# Mutating a minibinder against a bacterial DUF4242 protein

The target is a bacterial DUF4242 domain-containing protein.

Target sequence: MAKFLIVHQVGKELTLEATKPIAKAVKANHSVDAYWIRSWYVREEGKLYCEWDAKDAESIRRVIDKAAPDFPTEGIYKLDDEFMINSESFR

Starting binder sequence: SSMSVEELKREFAAVGVGERGYSASLAKYFREAEQQQANGQEPDKDIVAALEFYLPIEQRRHREQQ

This is the structural model for those sequences.
Amino acid sequence: MAKFLIVHQVGKELTLEATKPIAKAVKANHSVDAYWIRSWYVREEGKLYCEWDAKDAESIRRVIDKAAPDFPTEGIYKLDDEFMINSESFR
Amino acid sequence: SSMSVEELKREFAAVGVGERGYSASLAKYFREAEQQQANGQEPDKDIVAALEFYLPIEQRRHREQQ
């Protein structure tokens, strides 16, 4: 399993109401190979950033294709395990 | 101030996304909203909001294909 960042170009008009059924569908379609963790919306850029744990990008695509095939996806990026740093590790 | 389910269906159809062309998720959203109406209830506002989010995406796709 690796950490992934997914970028969706969703525009500036996304609402929490619209995200609820989409998020529920993503959770319902989780697999042992792809699991959505959390998201951040940067409204001024029209972008939704999603953190996933997954085997590979294709496993994420399969979940998205089932749960939200129409949801715009800009890219799926594998994160480097060795370069995941936390401020709590530094004093 | 949200769109009705009937208005949404017409607007999707106007951009080439009729009932035969719905993705599995769009089909599910319309089915759930229509079932709520058949039960005498207002459509779930979150379902309507999701459909309202997708509509301009399909409208843009349609314009770019013109």

Nothing here is measured in a laboratory: every structure and every outcome is a computed prediction.

## Round 1: Ser25 and Leu26

With glutamine in place of Ser25 and glutamate in place of Leu26, predicted affinity stands far below that of the starting binder, which remains the current lead. Binder Ser25 rests against target Pro69, and Leu26 grazes target Asp70. The mutant cannot be placed reliably. Repulsion between the glutamate and that aspartate is plausible, but either mutation could be responsible.

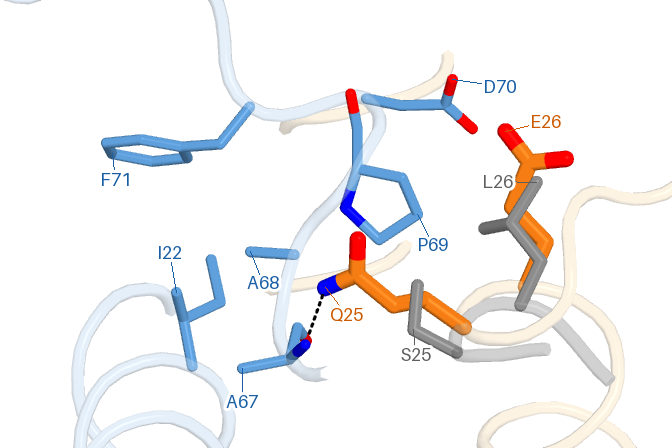
Glutamine and glutamate replace binder Ser25 and Leu26 near target Pro69 and Asp70, with old side chains gray, new ones orange and target residues blue. Throughout, dashed lines are the polar contacts of just the one model drawn; the text counts only contacts that most of the models share.

## Round 2: Lys45 and Ile57

Predicted binding with aspartate in place of Lys45 and threonine in place of Ile57 worsens greatly. In the current lead, Lys45 brushes target Glu17 and Ile57 lies against target Pro72. The mutant has no dependable bound position, perhaps reflecting the reversed charge, the smaller nonpolar surface, or both.

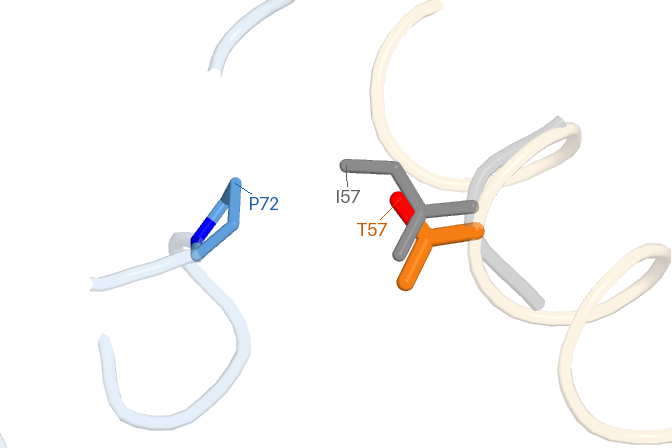
Threonine replaces binder Ile57 beside target Pro72.

## Round 3: Ala50 and Tyr54

With methionine in place of Ala50 and leucine in place of Tyr54, the binder's hold is expected to loosen sharply. On its third helix, Ala50 lightly meets target Ala18 and Pro21, while Tyr54 fits against target Ile22, Asp70 and Phe71. Crowding at the first site or loss of the ring at the second could explain why no convincing complex emerges.

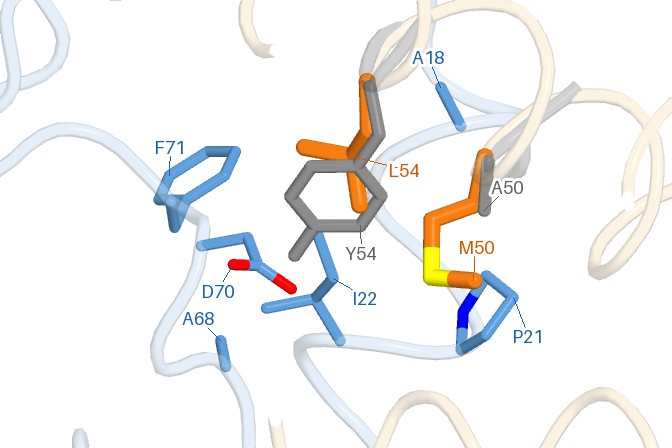
Methionine and leucine replace binder Ala50 and Tyr54 near target Ala18, Pro21, Ile22 and Phe71.

## Round 4: Asp46 and Tyr54

Relative to the current lead, asparagine in place of Asp46 and glutamate in place of Tyr54 greatly weaken the predicted association. Binder Asp46 sits against target Glu17, Lys20 and Pro21; the new contacts are uncertain. Glutamate seems ill suited to the tyrosine's nonpolar and acidic surroundings, although its effect is not isolated.

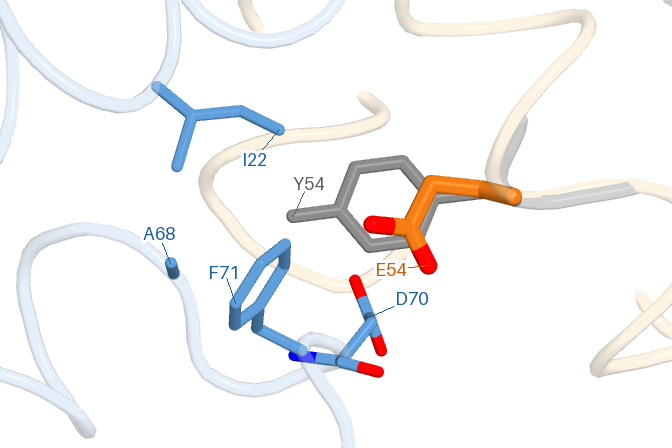
Glutamate in place of binder Tyr54 is overlaid on the earlier pose, near target Ile22, Asp70 and Phe71.

## Round 5: Ala49 and Ala50

Modelled here are threonine in place of Ala49 and tyrosine in place of Ala50, which appear to impair binding severely. Between them, these binder alanines face target Glu17, Ala18 and Pro21. Small side chains let helices approach closely, so added bulk may be why the mutant finds no clear seat.

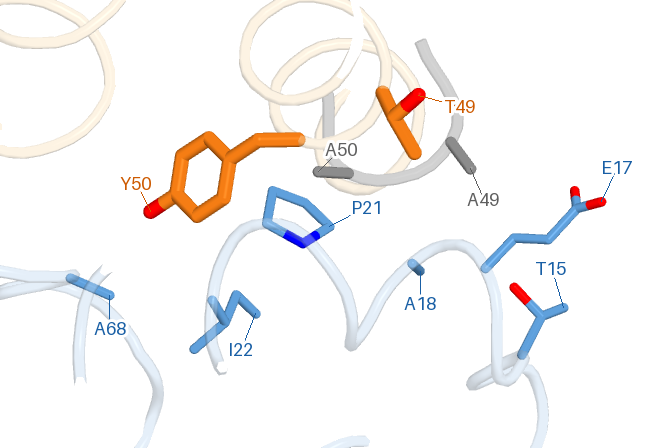
Threonine and tyrosine replace binder Ala49 and Ala50 opposite target Glu17, Ala18 and Pro21.

## Round 6: Ala50

With only methionine in place of Ala50, computed affinity stands far below that of the current lead. The alanine's light contact with target Ala18 and Pro21 gives way to an unresolved complex. This mutation alone could account for round 3, and it suggests that a lightly contacting residue need not have room to grow.

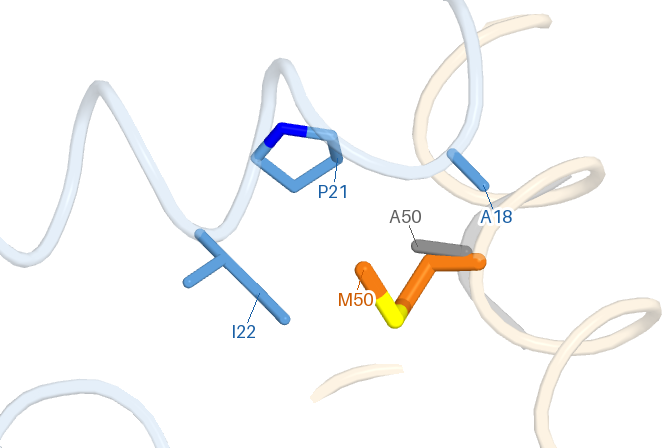
Methionine replaces binder Ala50 near target Ala18, Pro21 and Ile22.

## Round 7: Ser25 and Phe53

Modelled binding with asparagine in place of Ser25 and isoleucine in place of Phe53 worsens greatly. Binder Ser25 meets target Pro69, while Phe53 covers a hydrophobic patch of target Val10, Leu14, Phe71 and Pro72. Isoleucine may be unable to span that patch, though the paired mutation and an uncertain structure leave the cause open.

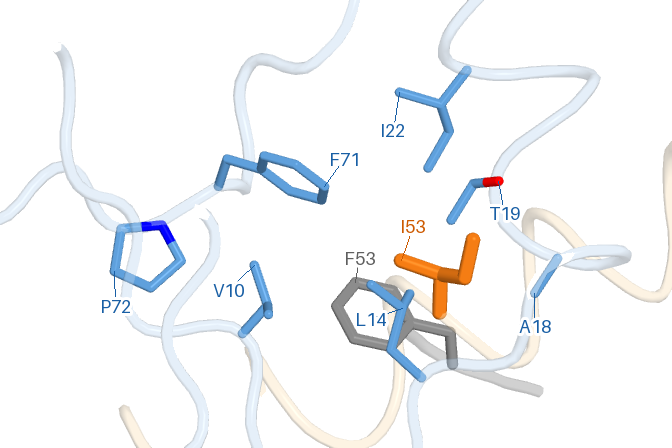
Isoleucine replaces binder Phe53 among target Val10, Leu14, Phe71 and Pro72.

## Round 8: Glu58

Provided histidine is present in place of Glu58, the binder's hold is predicted to tighten. The glutamate puts a negative charge near target Asp70, whereas the largely neutral histidine just brushes that residue. Relief of repulsion probably outweighs the lost contact between binder Phe53 and target Pro72. This design becomes the current lead.

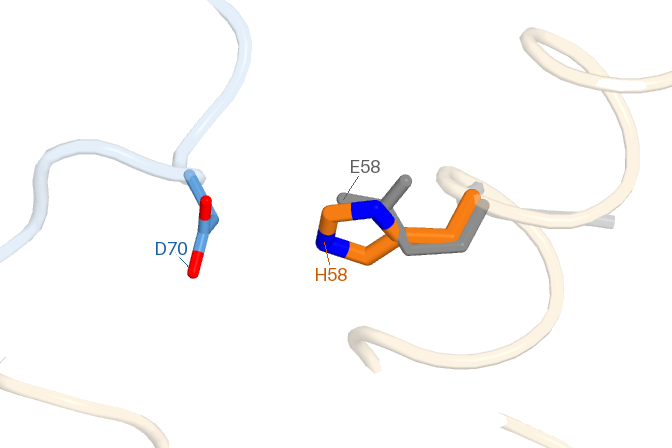
Histidine replaces binder Glu58 beside target Asp70.

## Round 9: Asp46 and Tyr54

Relative to the current lead, serine in place of Asp46 and glutamate in place of Tyr54 sharply weaken the computed association. Neither the aspartate's contacts around target Pro21 nor the tyrosine's around target Phe71 have reliable counterparts in the mutant. Suspicion falls on the glutamate shared with round 4, although both rounds also remove binder Asp46.

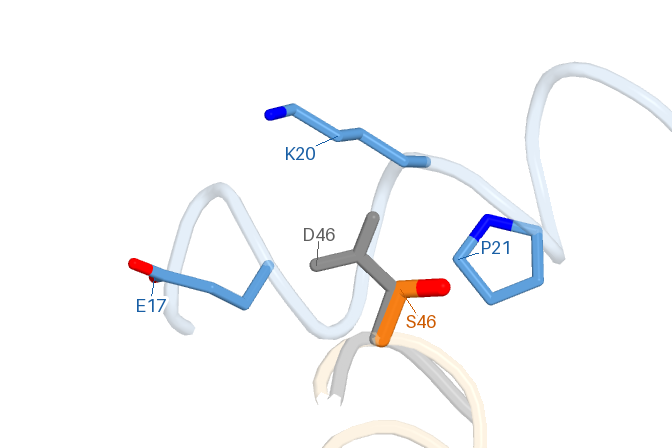
Serine in place of binder Asp46 is overlaid on the earlier pose, near target Glu17, Lys20 and Pro21.

## Round 10: Ser25

Glutamine in place of Ser25 is modelled alone, and it appears to impair binding. The serine only skims target Ala67, Pro69 and Asp70; glutamine hydrogen-bonds to the backbone of target Ala67 and lies against target Ala68 and Pro69. Binder Phe53 regains target Pro72, while binder Leu26 loses its packing against target Asp70. These contacts do not readily explain the decline.

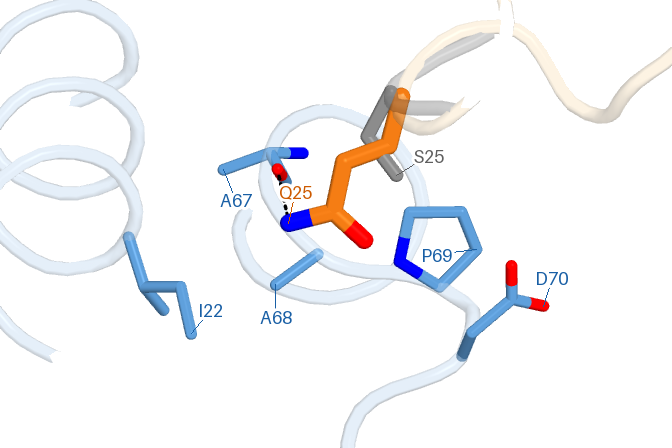
Glutamine replaces binder Ser25 near target Ala67, Ala68 and Pro69.

## Round 11: Tyr29

With phenylalanine in place of Tyr29, predicted affinity stands about level with that of the current lead. The ring keeps target Pro21 and adds target Ile22. Binder Ala50 settles against target Ala18 and Ile22, but binder Ile47 leaves target Pro21. Gains and losses may cancel, and the lead is unchanged.

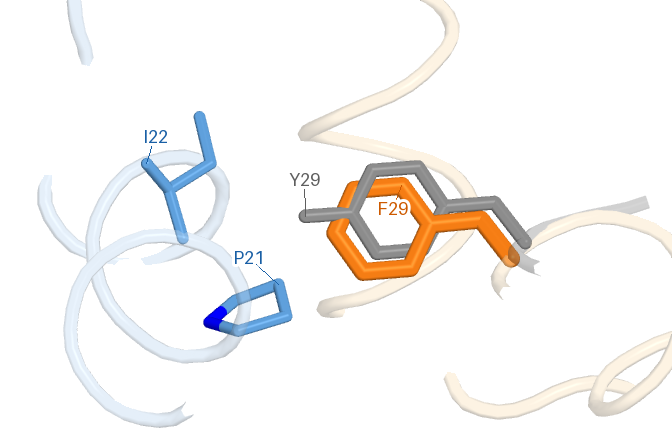
Phenylalanine replaces binder Tyr29 beside target Pro21 and Ile22.

## Round 12: Ser23 and Leu26

Computed binding with methionine in place of Ser23 and histidine in place of Leu26 worsens. The loop serine's hydrogen bond to target Asp70 is exchanged for methionine contact with target Lys66. Histidine hydrogen-bonds to target Asp70, where leucine simply rests, and binder His58 and Arg61 also gain contacts there. The original pair may fit better than these additions suggest, but the two mutations cannot be judged separately.

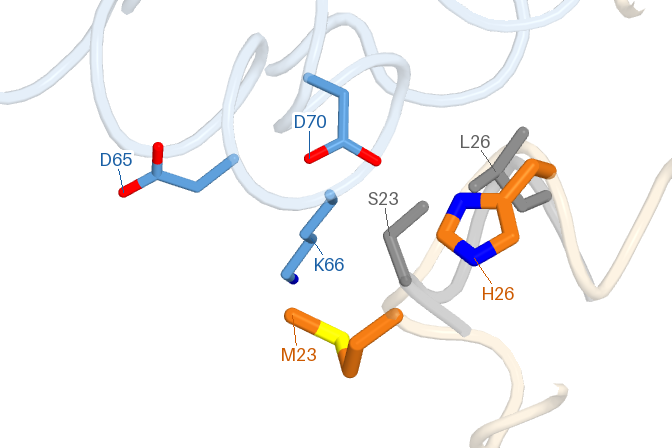
Methionine and histidine replace binder Ser23 and Leu26 near target Lys66 and Asp70, with the old binder overlaid on the new pose.

## Round 13: Phe53 and His58

With isoleucine in place of Phe53 and leucine in place of His58, the binder's hold is expected to loosen greatly. The phenylalanine nestles among target Val10, Leu14, Ile22 and Phe71, while the histidine grazes target Asp70. As in round 7, the mutant's placement is uncertain, which points toward the missing phenyl ring without proving it responsible.

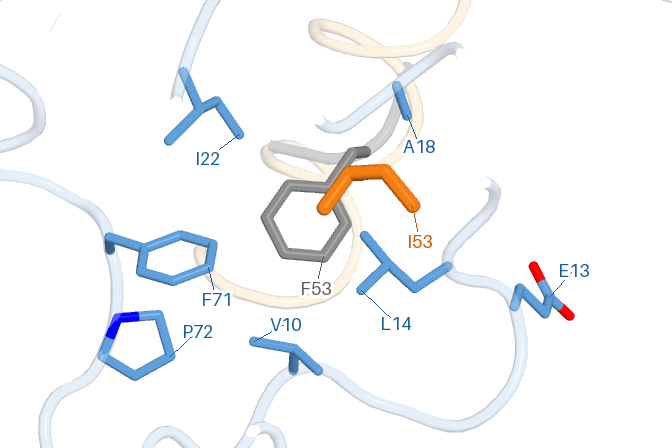
Isoleucine replaces binder Phe53 among target Val10, Leu14, Ile22 and Phe71.

## Round 14: Ser25 and Pro56

Relative to the current lead, glutamine in place of Ser25 and methionine in place of Pro56 greatly strengthen the predicted association. Glutamine lies against target Pro69, which serine only skims, and methionine reaches target Glu13, whereas proline has no lasting contact. Binder Tyr29 adds a hydrogen bond to the backbone of target Pro21, and binder Ser23 and Ala50 gain packing.

Because glutamine alone sets this same lead back in round 10, methionine makes the difference, whether independently or in partnership. Removing proline, which lacks a backbone amide hydrogen, may also steady the third helix. Both mutations are carried forward.

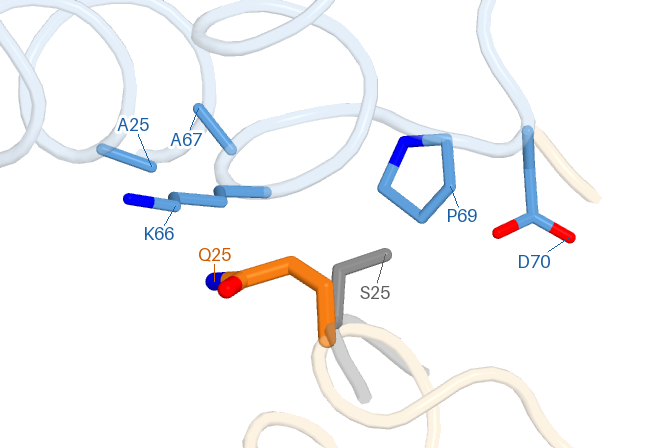
Glutamine replaces binder Ser25 near target Ala67, Pro69 and Asp70.

## Round 15: Leu26

The mutation modelled is proline in place of Leu26, and it appears to impair binding severely. Leucine rests on target Asp70, which proline scarcely reaches. Binder Ala50 trades target Ile22 for Pro21, and binder Phe53 loses target Pro72. Proline may distort the second helix and so disturb distant contacts.

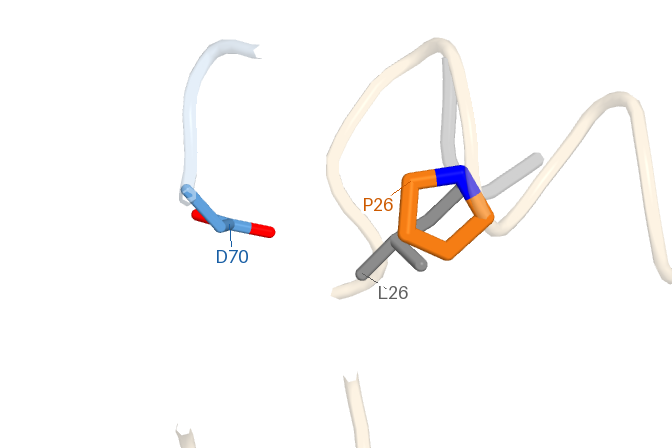
Proline replaces binder Leu26 beside target Asp70.

## Round 16: Asp46

With glycine in place of Asp46, computed affinity stands roughly level with that of the current lead, which is retained. Packing against target Glu17, Lys20 and Pro21 dwindles to light contact with target Glu17, Ala18 and Pro21, and binder Ile47 loses target Pro21. The aspartate side chain apparently contributes little, reinforcing the suspicion that replacing binder Tyr54 drives rounds 4 and 9.

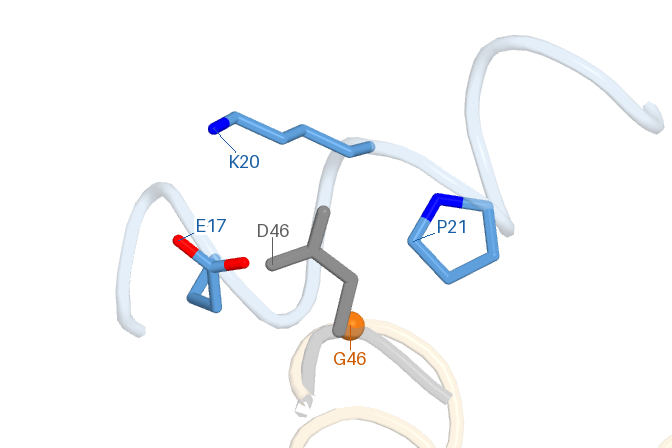
Glycine replaces binder Asp46 near target Glu17, Lys20 and Pro21.

## Round 17: Asp46

Predicted binding with proline in place of Asp46 worsens greatly. Proline makes the same light contacts as glycine, but the binder shifts: its Ser23 and Gln25 leave target Pro69, and its Ala50 leaves target Ile22. Since losing the side chain is tolerated, proline's constraint on the backbone is the likelier cause.

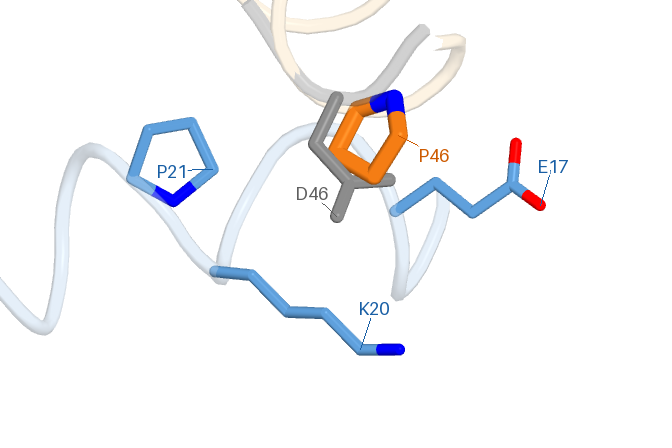
Proline replaces binder Asp46 near target Glu17, Lys20 and Pro21.

## Round 18: Tyr29

With phenylalanine in place of Tyr29, the binder's hold is predicted to tighten. The ring stays on target Pro21 but gives up the hydrogen bond to its backbone. Binder Ser23 and Gln25 leave target Pro69, and the glutamine instead hydrogen-bonds to the backbone of target Ala67 and meets target Ala68. The contacts offer no clear explanation, but the contrast with round 11 suggests a dependence on binder Gln25, Met56 or both. The mutation is kept.

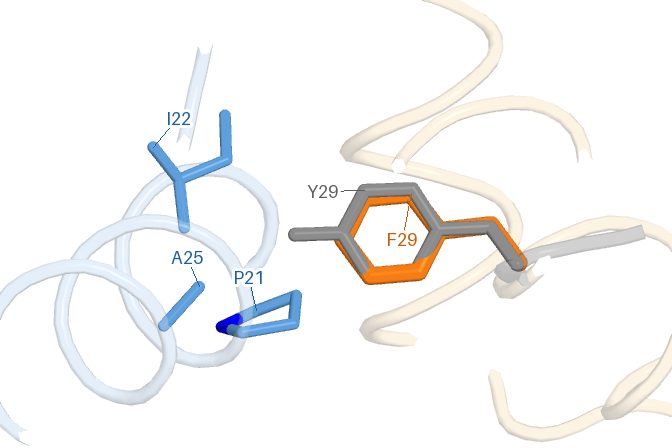
Phenylalanine replaces binder Tyr29 near target Pro21, Ile22 and Ala25.

## The resulting design

The best design comes from round 18 and is predicted to bind far better than the start, with a confidently modelled interface. It carries glutamine in place of Ser25, phenylalanine in place of Tyr29, methionine in place of Pro56 and histidine in place of Glu58.

Final binder sequence: SSMSVEELKREFAAVGVGERGYSAQLAKFFREAEQQQANGQEPDKDIVAALEFYLMIHQRRHREQQ

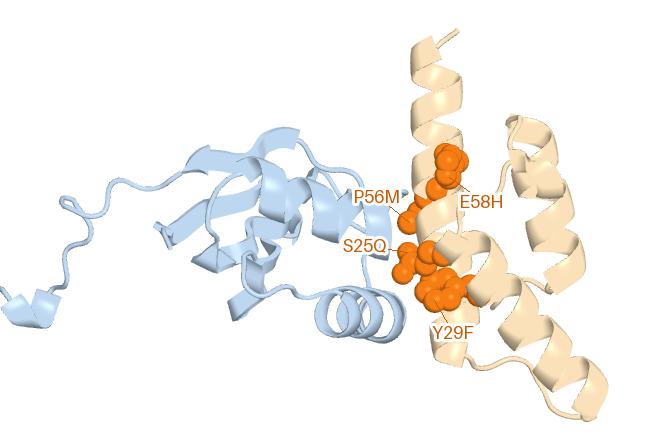
The final complex shows the target in pale blue, the binder in pale orange and the mutated side chains as orange spheres.

## What the target asks of a binder

The predictions favor a largely nonpolar face on the binder's third helix. Its Phe53 covers target Val10, Leu14, Phe71 and Pro72, its Tyr54 meets target Ile22, Asp70 and Phe71, and its Ile57 rests on target Pro72. All three seem worth keeping, though the evidence comes from paired mutations. Opposite target Ala18, a small side chain is favored at binder position 50, and possibly at 49.

Around target Asp70, the predictions favor hydrogen-bond donors: binder Ser23 and His58 bond to that residue and binder Arg61 to its backbone, with binder Leu26 alongside. Binder Gln25 is favored together with Met56, and Phe29 helps once both are present.

The changes to avoid, on these predictions, are acidic side chains near target Asp70, bulk at binder position 50, loss of the rings at binder positions 53 and 54, and proline at the binder's helical positions 26, 46 and probably 56.